# Designing an antibody Fv against SdhE

The target is the FAD assembly factor SdhE from Dyella solisilvae.

Target sequence: MEVLRTRLRALFKGVDSGDAQAIEERRTPVLQEILLWEFGDDFRQDAQFAPMVDALDKMLDANEGFREHFSLLVRKLTQK

Starting Fv, numbered sequentially along each chain: VH: QVKLQQSGAEFVKAGASVKLSCKTSGYDIEFFTMHWVKQSPGQGLEWIGEINNVYDTINYNQKFKGKATLTVDKSSSTAYMHLNSLTSEDSAVYYCTSQSLVPISWGQGTTVTVSS VL: DIELTQSPLSLPVSLGDQASISCTSSQSLLDKKKVTFRHWYLQKPGQSPKLLIYTDSFRASGVPDRFSGSGSGTDFTLKISRVEAADLGIYFCSQYSEGSLTFGGGTKLEIK

Backbone model:
Amino acid sequence: MEVLRTRLRALFKGVDSGDAQAIEERRTPVLQEILLWEFGDDFRQDAQFAPMVDALDKMLDANEGFREHFSLLVRKLTQK
Amino acid sequence: QVKLQQSGAEFVKAGASVKLSCKTSGYDIEFFTMHWVKQSPGQGLEWIGEINNVYDTINYNQKFKGKATLTVDKSSSTAYMHLNSLTSEDSAVYYCTSQSLVPISWGQGTTVTVSS
Amino acid sequence: DIELTQSPLSLPVSLGDQASISCTSSQSLLDKKKVTFRHWYLQKPGQSPKLLIYTDSFRASGVPDRFSGSGSGTDFTLKISRVEAADLGIYFCSQYSEGSLTFGGGTKLEIK
């Protein structure tokens, strides 16, 4: 958990991670870090990794409620 | 390493109540939805309900309203399920399972045995 | 309430056979206001369920590529190209949308 939170905070260096626009601009690398935390760092080399990230990106594009959930989760993970 | 640790087996008489626990280890419950699931002998999985700790909402399967009460103690990172008015039909293995963007893990299960 | 009809309930096989398990949802999964996730789990004797397939078609970490998933409309399918002894157990499909989680009835994959 702390490794994930540290990596996510690094993605928001110099900006407010509570800002919705900042979260949206970093959506893909945030998704990548969450998936690596959940499936393990070796998942980065798995052929399923890039397609799974792309699928989640498209689901976030299509669903406002899912975007709001994602935004709130990111704010909670990046808070001190 | 155990991520969800459930409380031990329960052997209770019909009409009693029981409170099951599910403690997270190595991460904070406040970032996840916690589900509770029932598995009766020789039967499938039934969803009981969820606590969404991101939105602080609770949702129940209608079948379990009045039977189960879900709570969470964020300071101890522990979810609880209270089952009241137990009957032999409540004898089952009960799982907790956590979710973020994807399913994370399942607890080891807690067996509840209800005697007449 | 959403129901998942899983078939078959019992699937006897020889090692090396191809296996196919299907689930059908009682309701459309195309509600644009809600995100819907469809997963597959394997439960071996004496164990908790473990995630096998995430969101119709994505294998969880460590799952061999002989497992594949697909979905279309209200139907989704799990296939095993060559069954091994480690694949035996009970398979469950699931569907999750905000505030509603449903499981299929299960399929016991066993040696004939």

Every structure and outcome here is a computed prediction, not a laboratory measurement.

## CDR-H1 and CDR-L2

The first variant combines heavy-chain F31L and F32W with light-chain S61G. F31 rests against target M1, K76 and L77, F32 has no stable contact, and S61 grazes target F39. With these mutations, predicted binding appears diminished. L31 loses M1, while W32 reaches M1 and L73, an exchange that does not clearly explain the decline.

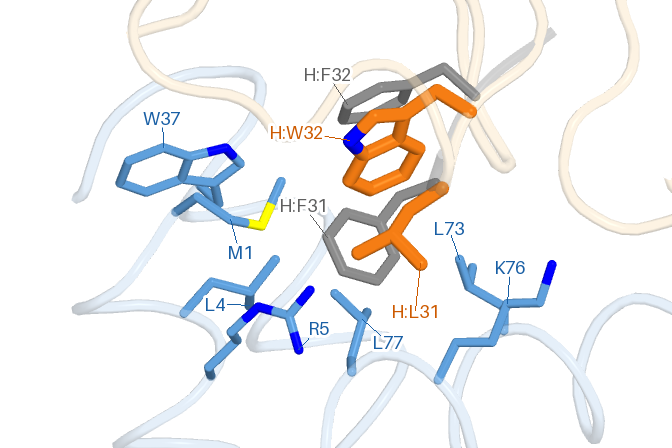
Heavy-chain F31L and F32W near target M1, L73, K76 and L77, with old side chains gray, new ones orange and target residues blue. Throughout, dashed lines are the polar contacts of just the one model drawn; the discussion ignores those that don't recur across predictions.

Light-chain F58M replaces a ring lying against target P51, M52 and A55. It is predicted to destabilize the complex. Methionine keeps only P51, suggesting that a flat ring covers this helical surface better than a flexible chain.

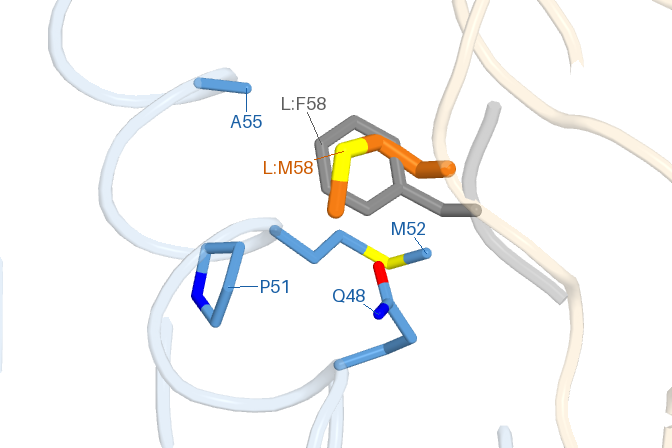
Light-chain F58M beside target Q48, P51, M52 and A55.

## CDR-H3, CDR-L1 and CDR-H2

Heavy-chain P103I comes with light-chain V35A. P103 skims target E38, and V35 contacts target M59, N63 and F66. This variant performs better in the model and becomes the baseline. A35 gives up M59, but heavy-chain L101, V102 and I103 all gain backbone hydrogen bonds to E38. Removing proline frees a backbone NH, which plausibly helps the loop hold this carboxylate, although neither mutation is tested alone.

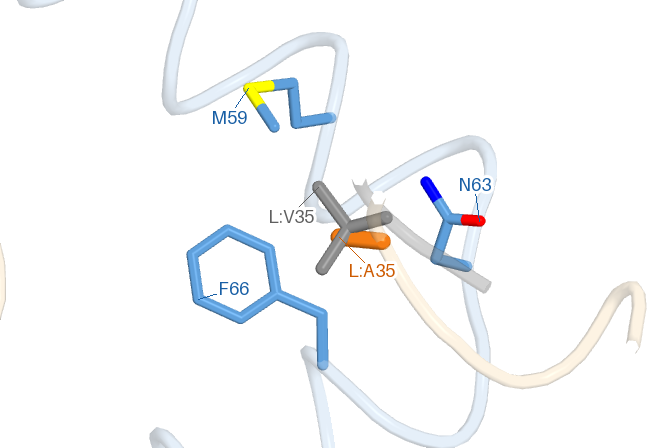
Light-chain V35A beside target M59, N63 and F66.

Heavy-chain Y55K changes a tyrosine that touches target H69 and L72 and hydrogen-bonds to the backbone of G65 and H69. The model estimates that it boosts binding, and it is carried forward. Lysine keeps the G65 bond and the packing, and adds a salt bridge with target E68, the likely source of the gain. Heavy-chain N52 also gains a hydrogen bond to H69.

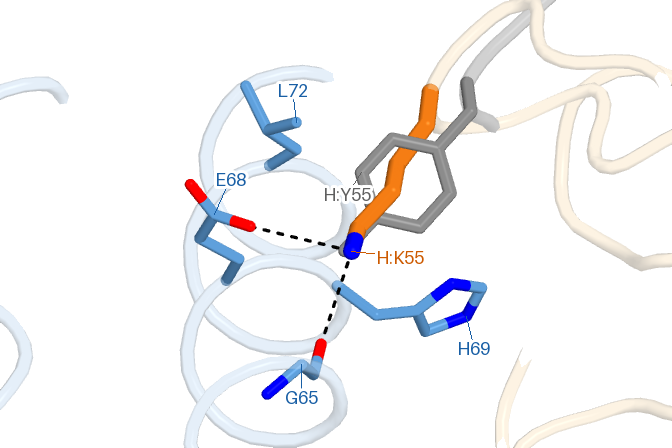
Heavy-chain Y55K among target G65, E68, H69 and L72.

Next come heavy-chain Y27V, N53Q and K55Y. Y27 contacts target M1 and W37, N53 makes a backbone hydrogen bond with K76, and K55 pairs with E68. In their presence, predicted binding appears greatly diminished. V27 and Q53 keep their partners, but the salt bridge disappears. Undoing the previous gain probably explains part of the drop.

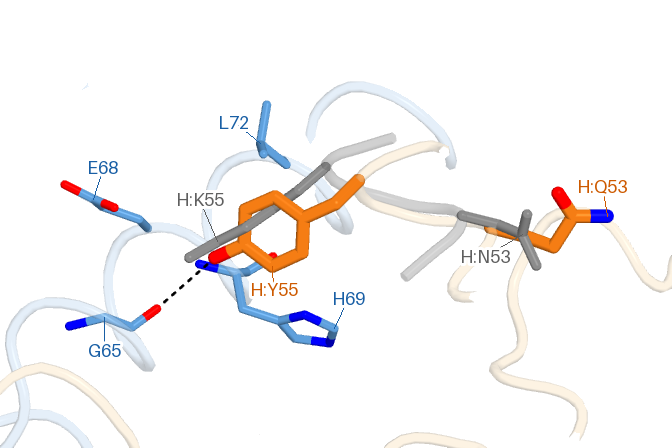
Heavy-chain K55Y and N53Q, with target G65, E68, H69 and L72.

Heavy-chain N53Q returns alongside light-chain K33Y and K34V. N53 bonds to target K76, while both lysines brush A62. The modelled complex is about as stable as before, so the baseline stays. Q53 preserves the bond, as expected of a backbone interaction, and Y33 and V34 remain peripheral.

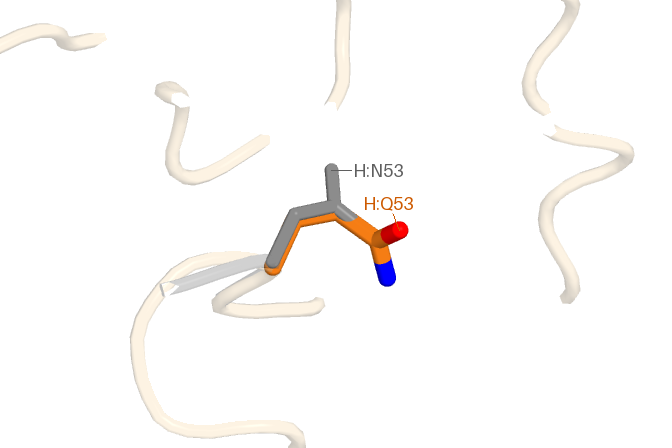
Heavy-chain N53Q, with no target residue close enough to draw.

Light-chain T55R alters a CDR-L2 residue with no stable contact in the baseline. The variant scores on par with it in the prediction. Arginine reaches target M59 as light-chain A35 shifts away from it, so contacts seem merely redistributed.

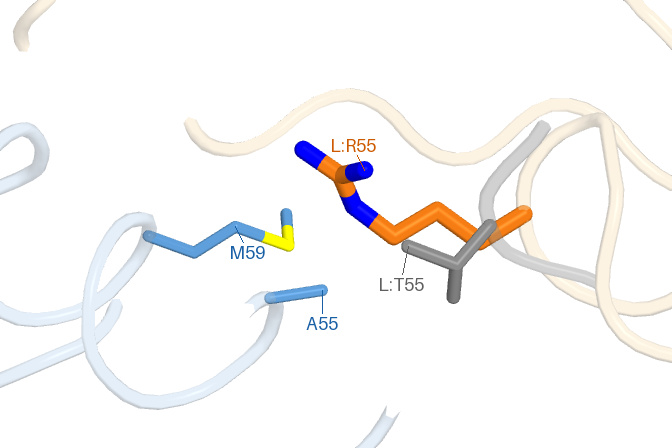
Light-chain T55R near target A55 and M59.

Heavy-chain N52T and V54Y change the hydrogen-bond partner of target H69 and a valine nestled against H69, L72 and L73. Together they leave estimated binding essentially unchanged. T52 loses its bond and Y54 loses L73, but heavy-chain F31 and L101 pick up H69, perhaps compensating.

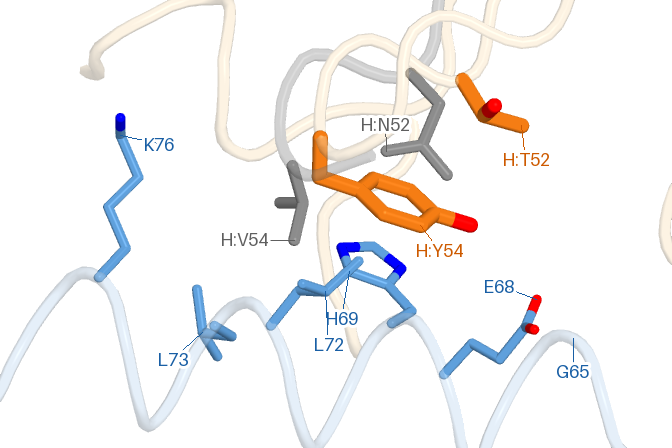
Heavy-chain V54Y and N52T near target H69, L72 and L73.

Heavy-chain N52Y and N53P replace the asparagines bonded to target H69 and K76, respectively. Predicted binding appears sharply reduced. Y52 still bonds to H69, while P53 loses contact and CDR-H1 loosens its hold on M1 and W37. The previous variant lost the K76 bond harmlessly, so distortion from proline or tyrosine's bulk seems a likelier cause.

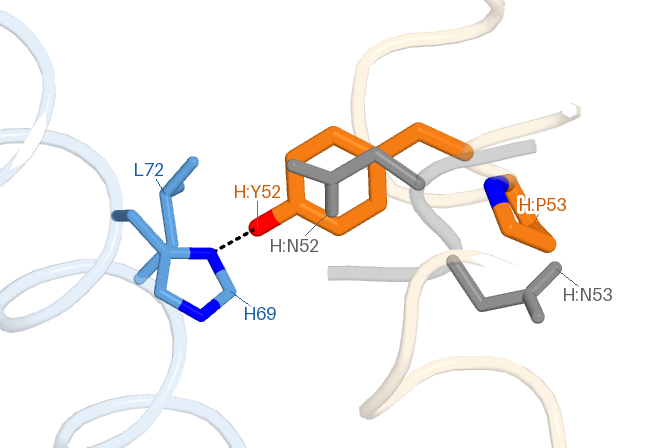
Heavy-chain N52Y and N53P near target H69 and L72.

## The loops around the target's helices

Light-chain F37M replaces a CDR-L1 ring touching target L56, M59 and F66. It leaves the complex's predicted stability about the same. Methionine retains M59 and F66, suggesting that a nonaromatic hydrophobic residue can serve here.

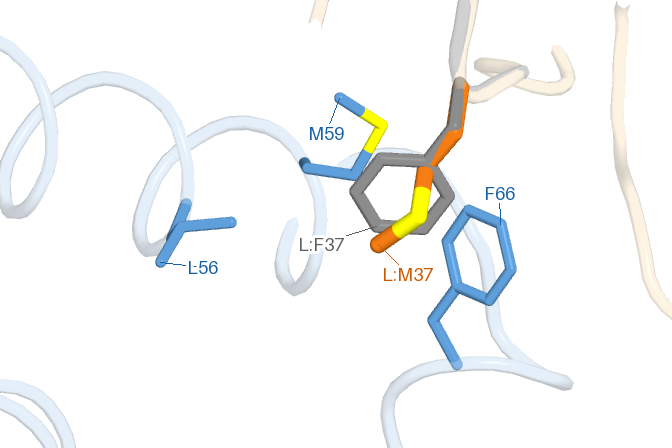
Light-chain F37M beside target L56, M59 and F66.

Heavy-chain G26N and K55R alter a glycine skirting target W37 and the lysine paired with E68. The variant is modelled as level with the baseline. N26 makes no lasting contact, while arginine keeps the salt bridge and the G65 bond. Either long, positive side chain apparently suits position 55.

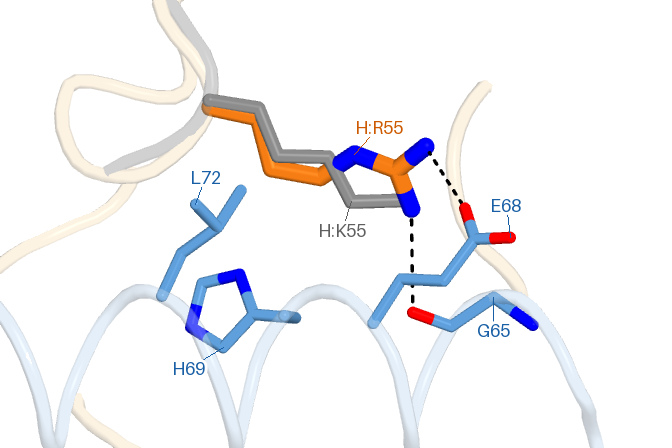
Heavy-chain K55R among target G65, E68, H69 and L72.

Light-chain T36S trims a residue at the fringe of target M59. The model estimates no real change in binding. Serine only brushes M59 and F66, so the missing methyl probably contributed little.

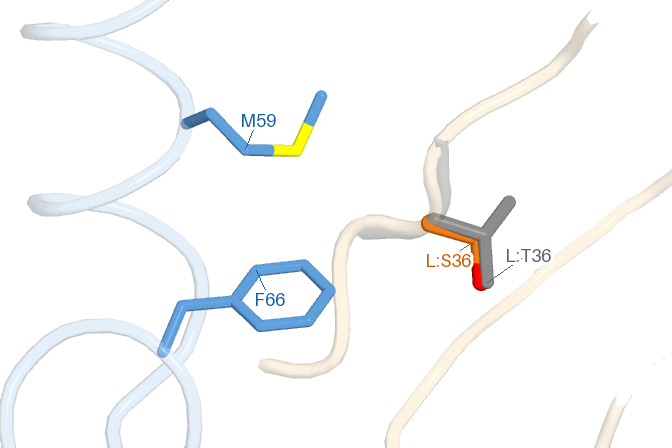
Light-chain T36S near target M59 and F66.

Heavy-chain V54R is paired with light-chain K34G. V54 sits against target H69, L72 and L73, and K34 grazes A62. With both mutations, predicted binding appears much weaker. R54 loses L73, and heavy-chain K55 loses its G65 bond. The tolerated V54Y variant shared those losses, so positive charge beside the leucines and target K76 is a likelier culprit, though glycine may contribute.

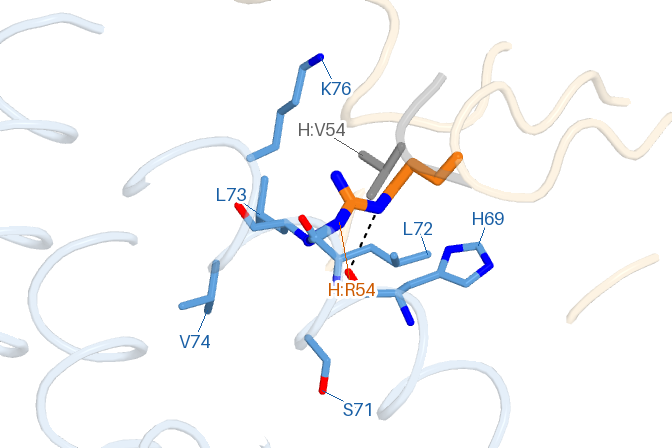
Heavy-chain V54R near target H69, L72, L73 and K76.

Heavy-chain Y27E and F31I come with light-chain E98Y in CDR-L3. Y27 contacts target M1 and W37, F31 contacts M1, L73, K76 and L77, and E98 just reaches G65. The combination is predicted to stabilize the complex and becomes the baseline. E27 keeps W37, I31 settles against M1, W37 and L73, and Y98 covers G65, F66 and H69. Replacing a marginal acid with a well-packed ring is an attractive explanation, but the three mutations are not separated.

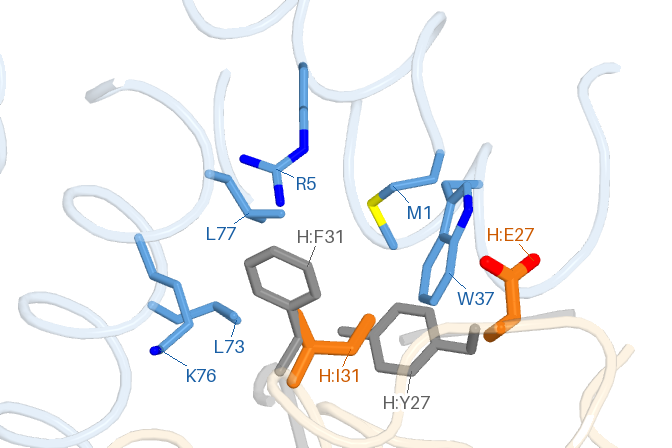
Heavy-chain F31I and Y27E near target M1, W37, L73, K76 and L77.

Light-chain F37M now accompanies light-chain S61D. F37 touches target M59 and F66, and S61 skims F39. The variant performs worse than the baseline in the model. M37 keeps both partners, D61 has none, and heavy-chain L101 loses F66 and its E38 bond. Since F37M alone was tolerated on the earlier baseline, suspicion falls on S61D or the combination.

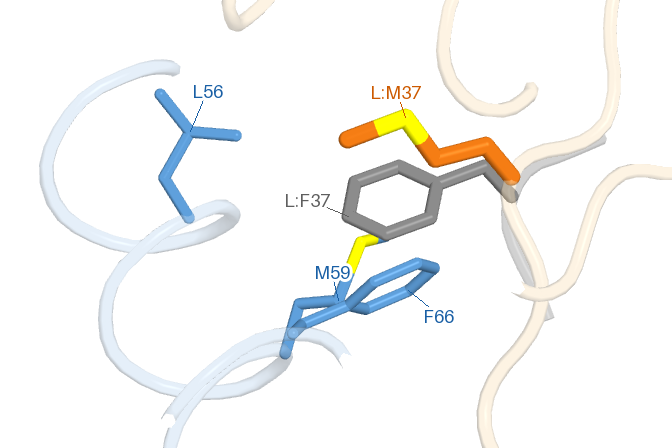
Light-chain F37M with target L56, M59 and F66.

Heavy-chain V54K and K55Y join light-chain K32V. V54 contacts target H69, L72 and L73, K55 pairs with E68, and K32 brushes D61, A62 and N63. The model estimates greatly diminished binding. K54 leaves its patch and lies near the like-charged K76, Y55 keeps only L72, and V32 has no stable contact. Charge repulsion and the lost salt bridge probably both contribute.

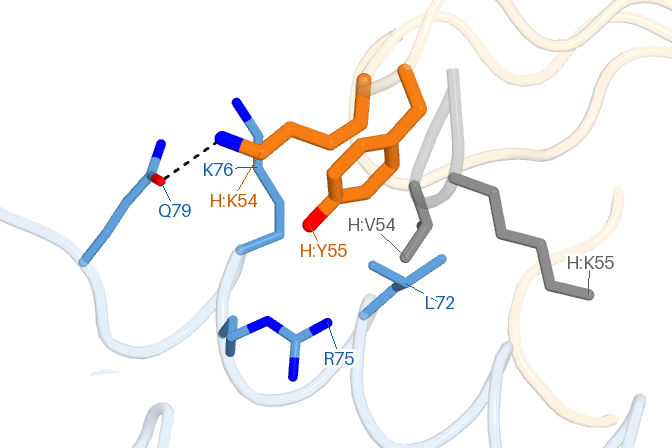
Heavy-chain V54K and K55Y near target L72, R75 and K76, with the old binder overlaid on the new pose.

## The interface as a whole

The best design carries heavy-chain Y27E, F31I, Y55K and P103I with light-chain V35A and E98Y. Its predicted binding is far better than the starting Fv's, and its interface is modelled with confidence.

Final sequences: VH: QVKLQQSGAEFVKAGASVKLSCKTSGEDIEIFTMHWVKQSPGQGLEWIGEINNVKDTINYNQKFKGKATLTVDKSSSTAYMHLNSLTSEDSAVYYCTSQSLVIISWGQGTTVTVSS VL: DIELTQSPLSLPVSLGDQASISCTSSQSLLDKKKATFRHWYLQKPGQSPKLLIYTDSFRASGVPDRFSGSGSGTDFTLKISRVEAADLGIYFCSQYSYGSLTFGGGTKLEIK

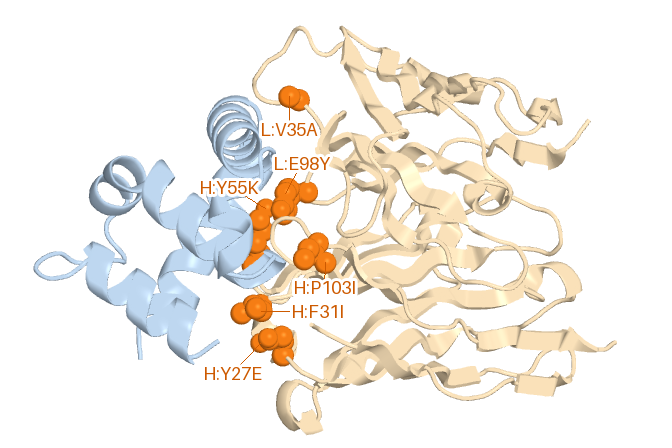
The final complex, with the target pale blue, the binder pale orange and mutated side chains as orange spheres.

The predictions favor hydrophobic packing anchored at two target glutamates. Heavy-chain residues 101 to 103 offer backbone hydrogen bonds to E38, while their aliphatic side chains cover I34, L35, F39, L56 and F66. E68 calls for lysine or arginine at heavy-chain 55, with an uncharged residue at 54 against H69 and L72.

On the light chain, the models prefer phenylalanine at 58 over target P51, M52 and A55, and accept a hydrophobic residue at 37 against M59 and F66. Light-chain Y98 over G65, F66 and H69, and heavy-chain I31 against M1, W37 and L73, are supported only as part of a combination.

The predictions argue against methionine at light-chain 58 and a return to tyrosine at heavy-chain 55. On evidence from combined mutations, they also disfavor positive charge at heavy-chain 54, the heavy-chain N52Y and N53P pair, and glycine or aspartate at light-chain 61.